Side-chain swaps in a minibinder against a bacterial DUF3782 domain-containing protein

Target sequence: MVVNGKEAIAIEVKSKLSQDDVDEHLERLGKFKRLLPRYQSFNLLGAVAAMVIPGDVARYAYRKGLFVIAQSGEDLVILNDGKFKPQAW

Starting binder, 68 residues: EFSFSFSESRKIASGGLIIIAEVEDKENGRTYVVIFRVSDFEEESEEEIEKIIKLLALQALRAISLRD

The two are predicted to dock like this:
């Protein structure tokens, strides 16, 4: 099986997201490929998801290059706009 | 359309779950690895958690496919 441009995304999932959760996720992303060498060649992206995300926490995660997924009614929606540029890790 | 080909799960010391899914985009054959770290859902069944993570994976993968 040959796959060009392999991609991975690591998603932190909480019921309510805090800035500490975002910081911990960022730290784990920075260590990810060292701890799991089989993904060294992957393009690694990050996301945070929660049922409740305070507005300042969402903006912080966005600024750090993370996708932000929150509950909106009965759906899960991406809060990032079209100008968002994800950080690769 | 996306399909999940398999997933792995592992409990972590803090009481949450790490779940790894391999997901294929059926239209172009590209595969993605989605790694979830899930906490705060102690009352949810494993089936309910899998439903949530599939929805999250779909949203994340749609966002990736729409990026520049």
């Amino acid at each position: 099986m040959v796959v060009n441009g392999k991609e991975a995304i690591a998603i932190e999932v909480k019921s309510k997201l805090s800035q500490d959760d975002v910081d911990e996720h960022l730290e784990r992303l920075g260590k990810f490929k060292r701890l799991l060498p089989r993904y060294q060649s992957f393009n690694l992206l990050g996301a945070v998801a929660a049922m409740v995300i305070p507005g300042d926490v969402a903006r912080y995660a966005y600024r750090k290059g993370l996708f932000v997924i929150a509950q909106s009614g009965e759906d899960l929606v991406i809060l990032n706009d079209g100008k968002f540029k994800p950080q690769a890790w | 359309e996306f399909s999940f080909s398999f997933s792995e799960s592992r409990k972590i010391a803090s009481g949450g779950l790490i779940i790894i899914a391999e997901v294929e985009d059926k239209e172009n054959g590209r595969t993605y690895v989605v790694i979830f770290r899930v906490s705060d859902f102690e009352e949810e069944s494993e089936e309910e958690i899998e439903k949530i993570i599939k929805l999250l994976a779909l949203q994340a993968l749609r966002a990736i496919s729409l990026r520049d």

The site is an exposed edge of the target's sheet and the hydrophobic surface beside it. The binder's third strand pairs with target E7, I9, I11 and V13 through backbone hydrogen bonds, and the following loop meets target K14, S15 and M51. The binder's helix lies across a patch that includes target L45, A49, F67, I69, L76 and I78.

All structures and changes in binding described here are predictions, and none has been measured. Each design is compared with the working design, the best up to that point, and its swaps are kept only if they improve on it. Swaps always refer to binder residues.

Design 1. V33D with V34W is predicted to bind worse than the starting binder. Both positions lie in the pairing strand. D33 keeps the valine's contacts and adds a salt bridge to target R38 and a hydrogen bond to target Y39. W34 touches target I9 and I11, as the valine does, but binder I64 loses target L45. The bulky indole may crowd the helix, or the aspartate may be costly to bury; the pair does not separate these possibilities.

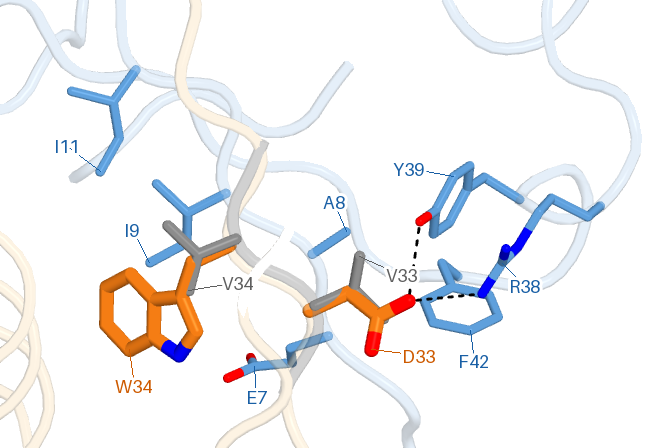
V33D and V34W near target E7, I9, I11, R38 and Y39, with old side chains gray, new ones orange and target residues blue. Each close-up shows one of several predicted models, with close polar atoms joined by dashes; a bond that most other predictions lack is treated as absent in the text.

Design 2. A60N is disfavored by the calculation. In the helix, A60 only grazes target I9, I11, I69 and I78, while the asparagine makes firmer contact with I9 and I11. That probably buries a polar amide among hydrocarbon side chains that cannot replace its hydrogen bonds to water.

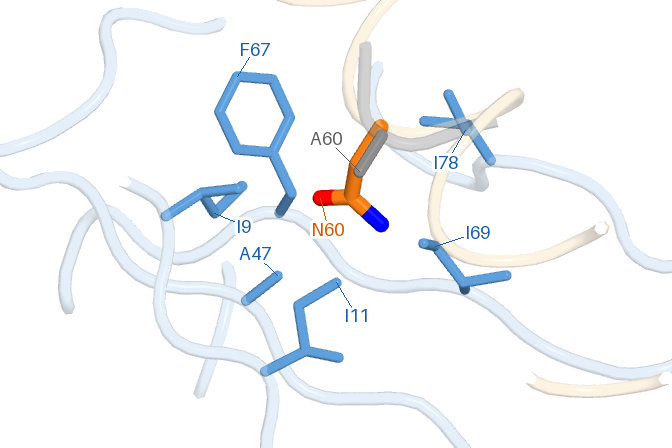
A60N among target I9, I11, I69 and I78.

Design 3. L61V comes out ahead in the prediction and becomes the working design. Neither side chain at this helix position makes steady contact with the target, though neighboring binder A60 now rests against target I9. The smaller residue may let the helix settle differently, but the contacts give no direct explanation.

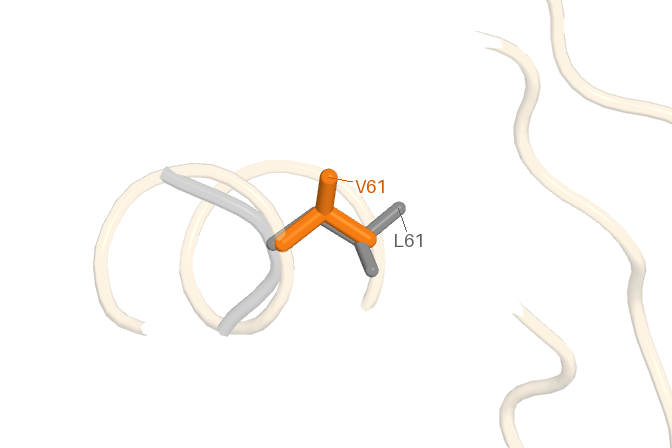
L61V, with no target residue near enough to be drawn.

Design 4. I35V leaves predicted binding about the same, so I35 stays. Both residues hydrogen-bond through the backbone to target I9 and I11 and touch target F32. Both are also beta-branched and suit a strand, which may be why the missing carbon matters little.

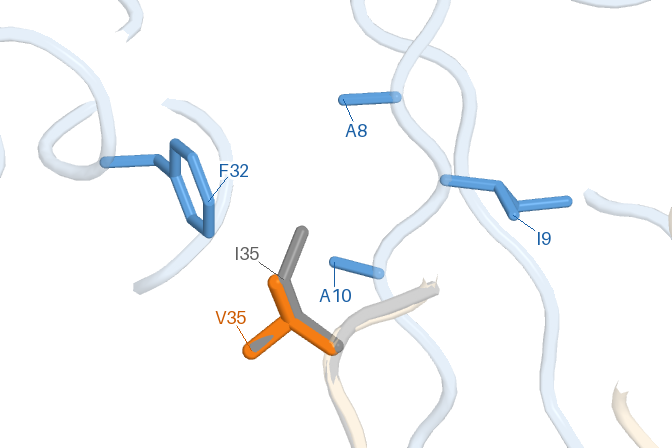
I35V beside target I9, A10 and F32.

Design 5. V33S with L56I is expected to enhance affinity, and both swaps join L61V in the working design. S33 retains the strand's backbone bonds and its contact with target A8, but gives up target Y39 and F42; binder I35 now reaches Y39 instead. In the helix, I56 keeps target V13 and A49 and trades I69 and L76 for I11. Binder F36 also gains target V13, and binder Q59 gains target I69, while binder A60 loses target I9. A better fit around the target's edge strand is plausible, but neither swap can be credited alone.

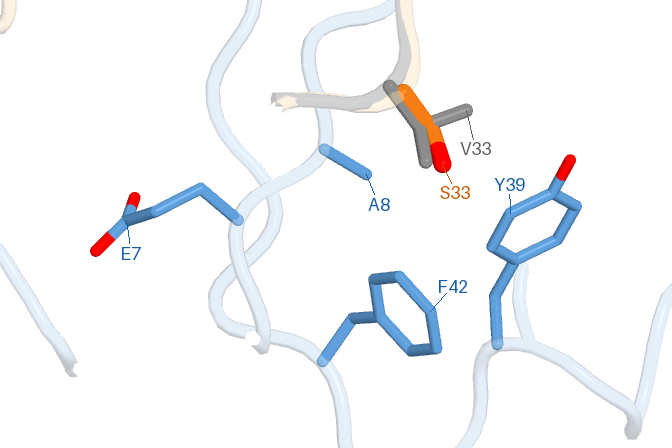
V33S near target E7, A8, Y39 and F42.

Design 6. With S65P, the calculation finds little difference, and the swap is dropped. The serine, late in the helix, has no steady target contact, whereas the proline touches target P86. Meanwhile binder R67 loses its contact with target F67 and its hydrogen bonds to the backbone of target D81 and F84. Proline may disturb the helix end enough to offset what it adds.

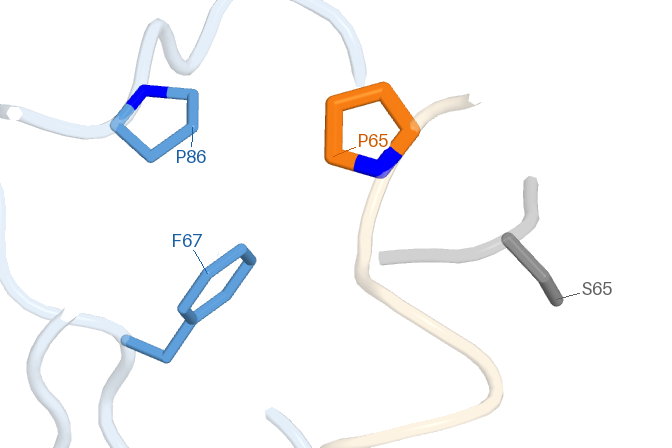
S65P near target F67 and P86, with the old binder laid onto the new pose.

Design 7. I35F with R37Y is expected to reduce affinity. The strand pairing survives, and F35 adds target A10 to the isoleucine's contacts. Y37 stays against target R28 and reaches H25, but gives up the arginine's contact with target E12. Binder E8 also loses its salt bridge to target R38, and binder F36 loses target V13. This design alone cannot assign the cost to either ring.

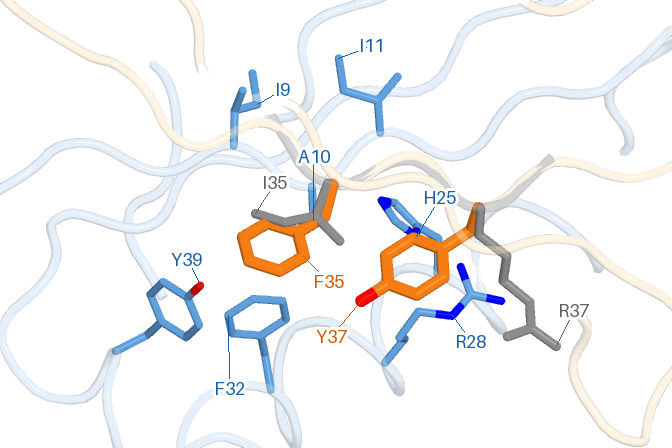
I35F and R37Y near target A10, H25, R28, F32 and Y39.

Design 8. R37Y on its own is also predicted to bind worse. The tyrosine removes a close approach of like charges with target R28 and adds contacts with target H25 and F32, but target E12 is again lost, as is the contact of binder F36 with target V13. A flexible, positive side chain beside the acidic E12 seems to be worth more than the new aromatic contacts.

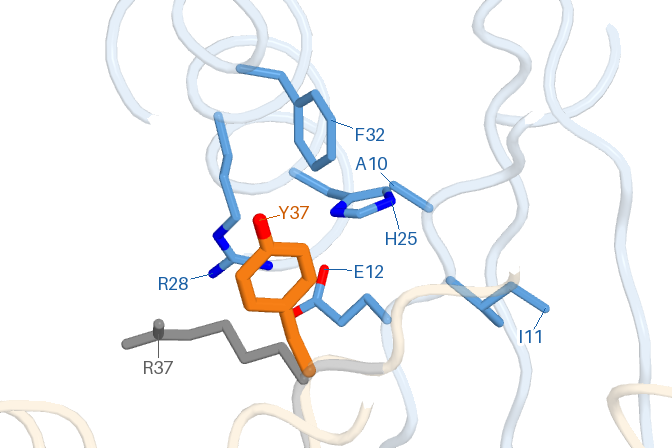
R37Y among target E12, H25, R28 and F32.

Design 9. R30K with L55R makes no clear difference to predicted affinity, and neither is kept. At the start of the pairing strand, K30 forms a salt bridge with target E7, where the arginine has no steady contact. In the helix, R55 exchanges the leucine's hydrophobic contact with target L76 for a salt bridge to target D75, and binder Q59 loses target I69. Salt bridges at the rim compete with water, which may explain the small return.

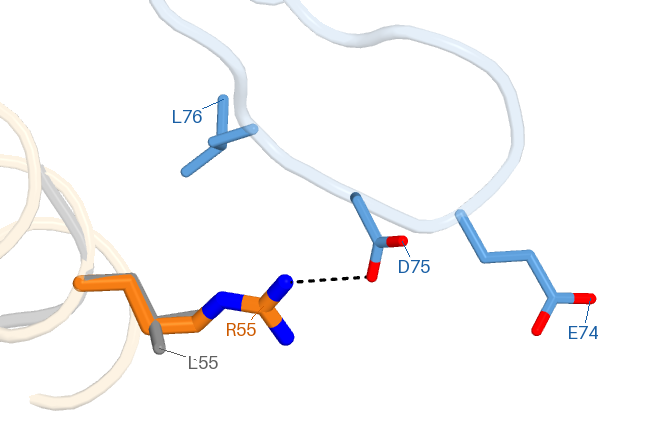
L55R beside target E74, D75 and L76.

Design 10. R30K alone comes out level in the prediction, so R30 remains. The lysine again pairs with target E7, and the other contacts hold. This bridge appears to add little by itself, and comparison with design 9 suggests that L55R is also close to neutral.

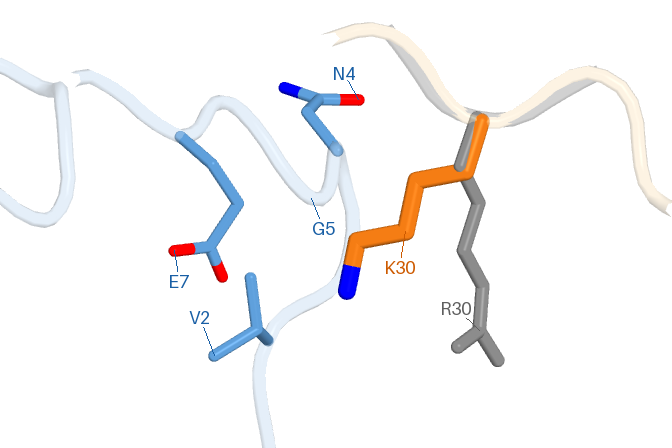
R30K near target V2, N4, G5 and E7.

Design 11. The calculation disfavors R30K combined with R37Y. K30 touches target E7 without a salt bridge, and Y37 again trades target E12 for H25 and F32. Other losses include the contacts of binder F41 with target M51 and of binder Q59 with target I69. Given the single swaps, the tyrosine is the likely cause.

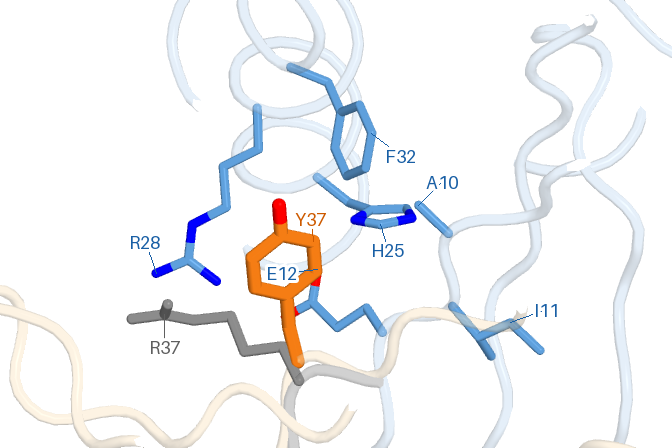
R37Y with target E12, H25, R28 and F32 around it.

Design 12. I35F with A63D falls behind in the prediction. F35 adds target A8 and A10 to the isoleucine's contacts. In the helix, A63 sits against target F67 and I78, and the aspartate keeps only I78. The salt bridge from binder E8 to target R38 also disappears, as in the earlier design containing F35. A charge against the hydrophobic patch is a plausible liability, though the ring may contribute too.

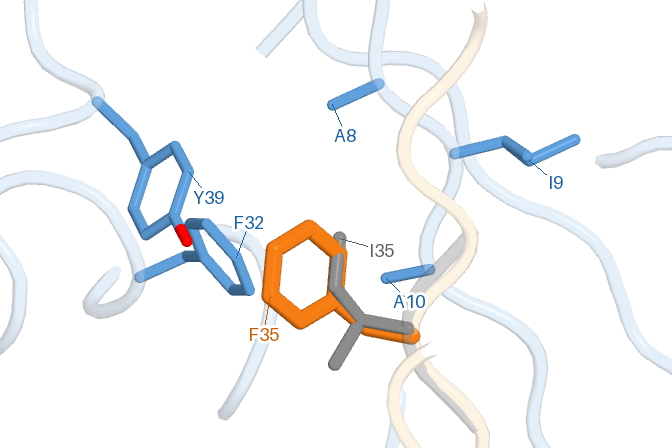
I35F beside target A8, A10, F32 and Y39.

Design 13. Lower affinity is expected for R37Y with A60L. L60 reaches target I11, A47, F67 and I69, engaging the patch far more than alanine does. However, Y37 again lacks target E12, and binder V34, F36 and F41 lose target I9, V13 and M51, respectively. The leucine may wedge the surfaces apart, but because R37Y is disfavored by itself, the leucine's own effect is unresolved.

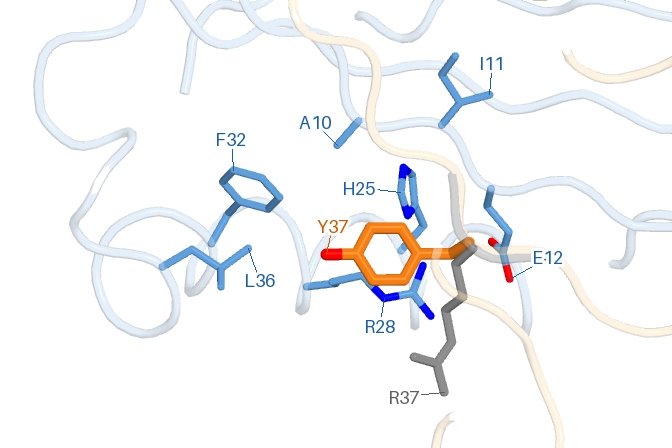
R37Y near target E12, R28, F32 and L36.

Design 14. A63D alone is predicted to weaken binding. The aspartate again holds target I78 and loses target F67. Binder Q59 also loses target I69, and binder D40 lets go of target S15. The likely cost is stripping water from a carboxylate on a nonpolar surface, and this swap could account for the result of design 12 without I35F.

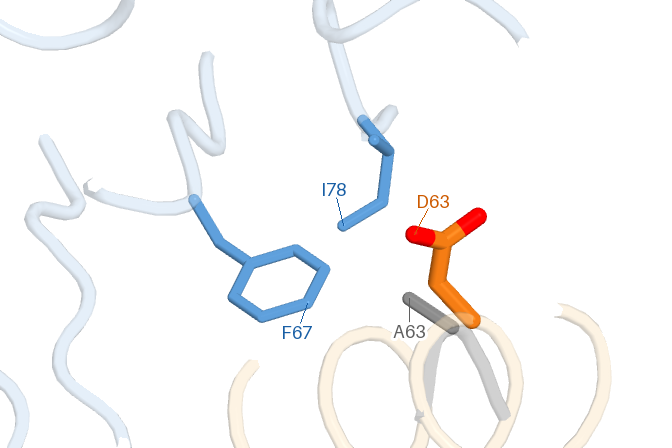
A63D against target F67 and I78.

Design 15. R37Y with F41L is disfavored by the calculation. Y37 makes the same exchange of target E12 for H25 and F32. In the loop, F41 covers target V13, K14 and M51, while the leucine touches only target S15. Losing that aromatic cover looks unhelpful, although its cost cannot be separated from the tyrosine's.

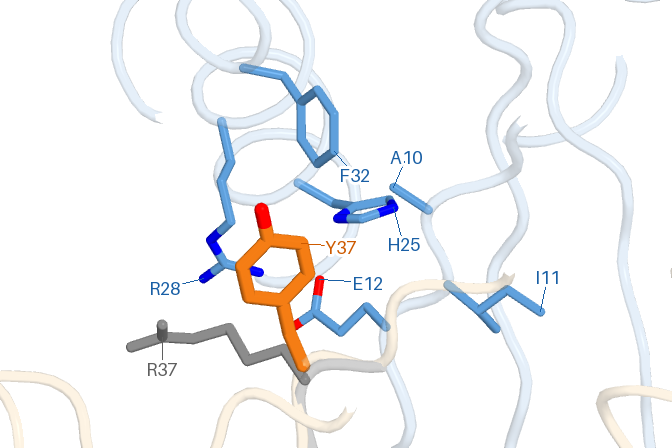
R37Y beside target A10, E12, H25, R28 and F32.

Design 16. Y32N with A63E is predicted to bind far worse. In the strand, Y32 lies against target E7, which the asparagine scarcely reaches. E63 keeps both target F67 and I78, but brings a negative charge to them, and binder D40 and Q59 lose the same partners as with A63D. The large drop may combine a buried charge with the loss of a strand-favoring aromatic residue, though neither swap is tested alone.

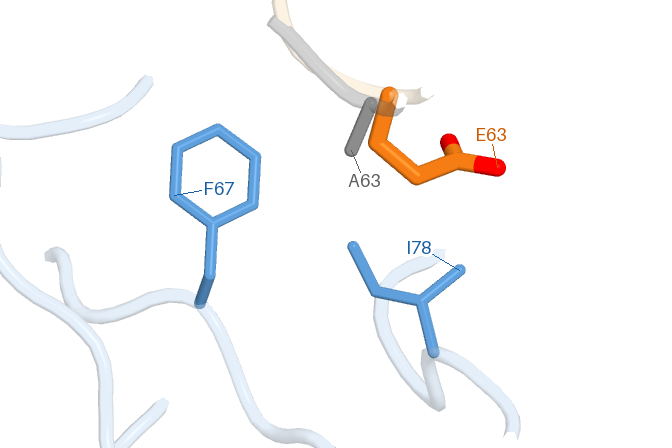
A63E next to target F67 and I78.

Design 17. F36L is neither favored nor disfavored by the calculation, and F36 is retained. Leucine reaches the same target residues, I11 and V13, although binder D40 loses target S15 and binder Q59 loses target I69. This strand position seems to need a hydrophobic side chain more than a ring.

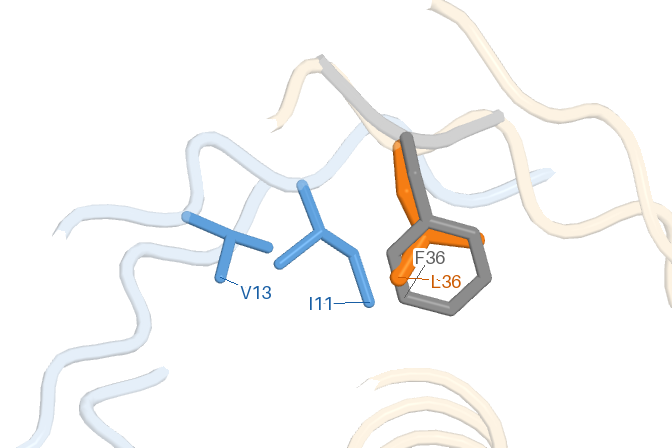
F36L against target I11 and V13.

The best overall is design 5, which carries V33S, L56I and L61V. It is predicted to bind far better than the starting binder, and its modelled interface is confident.

Final sequence: EFSFSFSESRKIASGGLIIIAEVEDKENGRTYSVIFRVSDFEEESEEEIEKIIKLIALQAVRAISLRD

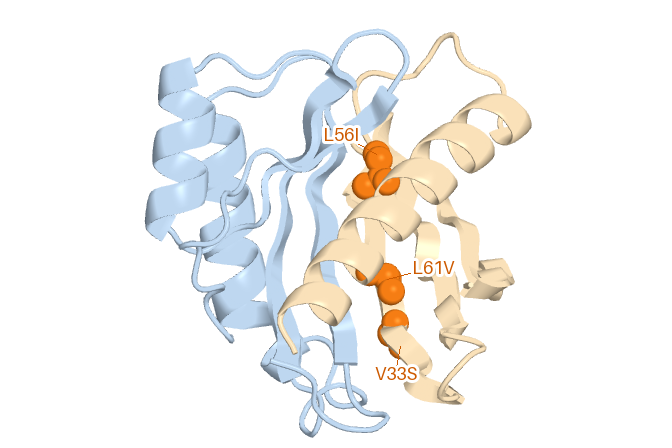
The final complex, with the target pale blue, the binder pale orange and the side chains that differ from the start as orange spheres.

Against this target, the predictions favor a binder that extends the sheet and covers the adjacent patch with nonpolar side chains. Binder positions 33, 35, 37 and 39 supply the backbone bonds to target E7, I9, I11 and V13. Binder V34, F36, V38 and I56 cover the hydrophobic side chains of that edge, F41 reaches target M51, and A63 and I64 meet target F67. Valine serves about as well as isoleucine at binder position 35, and leucine about as well as phenylalanine at 36. Serine at 33 and isoleucine at 56 are favored as a pair, and valine is favored at 61 despite making no steady contact.

The predictions also favor keeping arginine at binder position 37, beside target E12, and alanine at 60 and 63. They argue against tyrosine at 37, asparagine at 60 and acidic residues at 63, especially A63E together with Y32N. Larger rings at 34 and 35, and leucine at 41 or 60, appear only in disfavored combinations and remain unproven individually. Added salt bridges at the rim bring no clear predicted gain, so a close nonpolar fit around the paired strand is the better priority.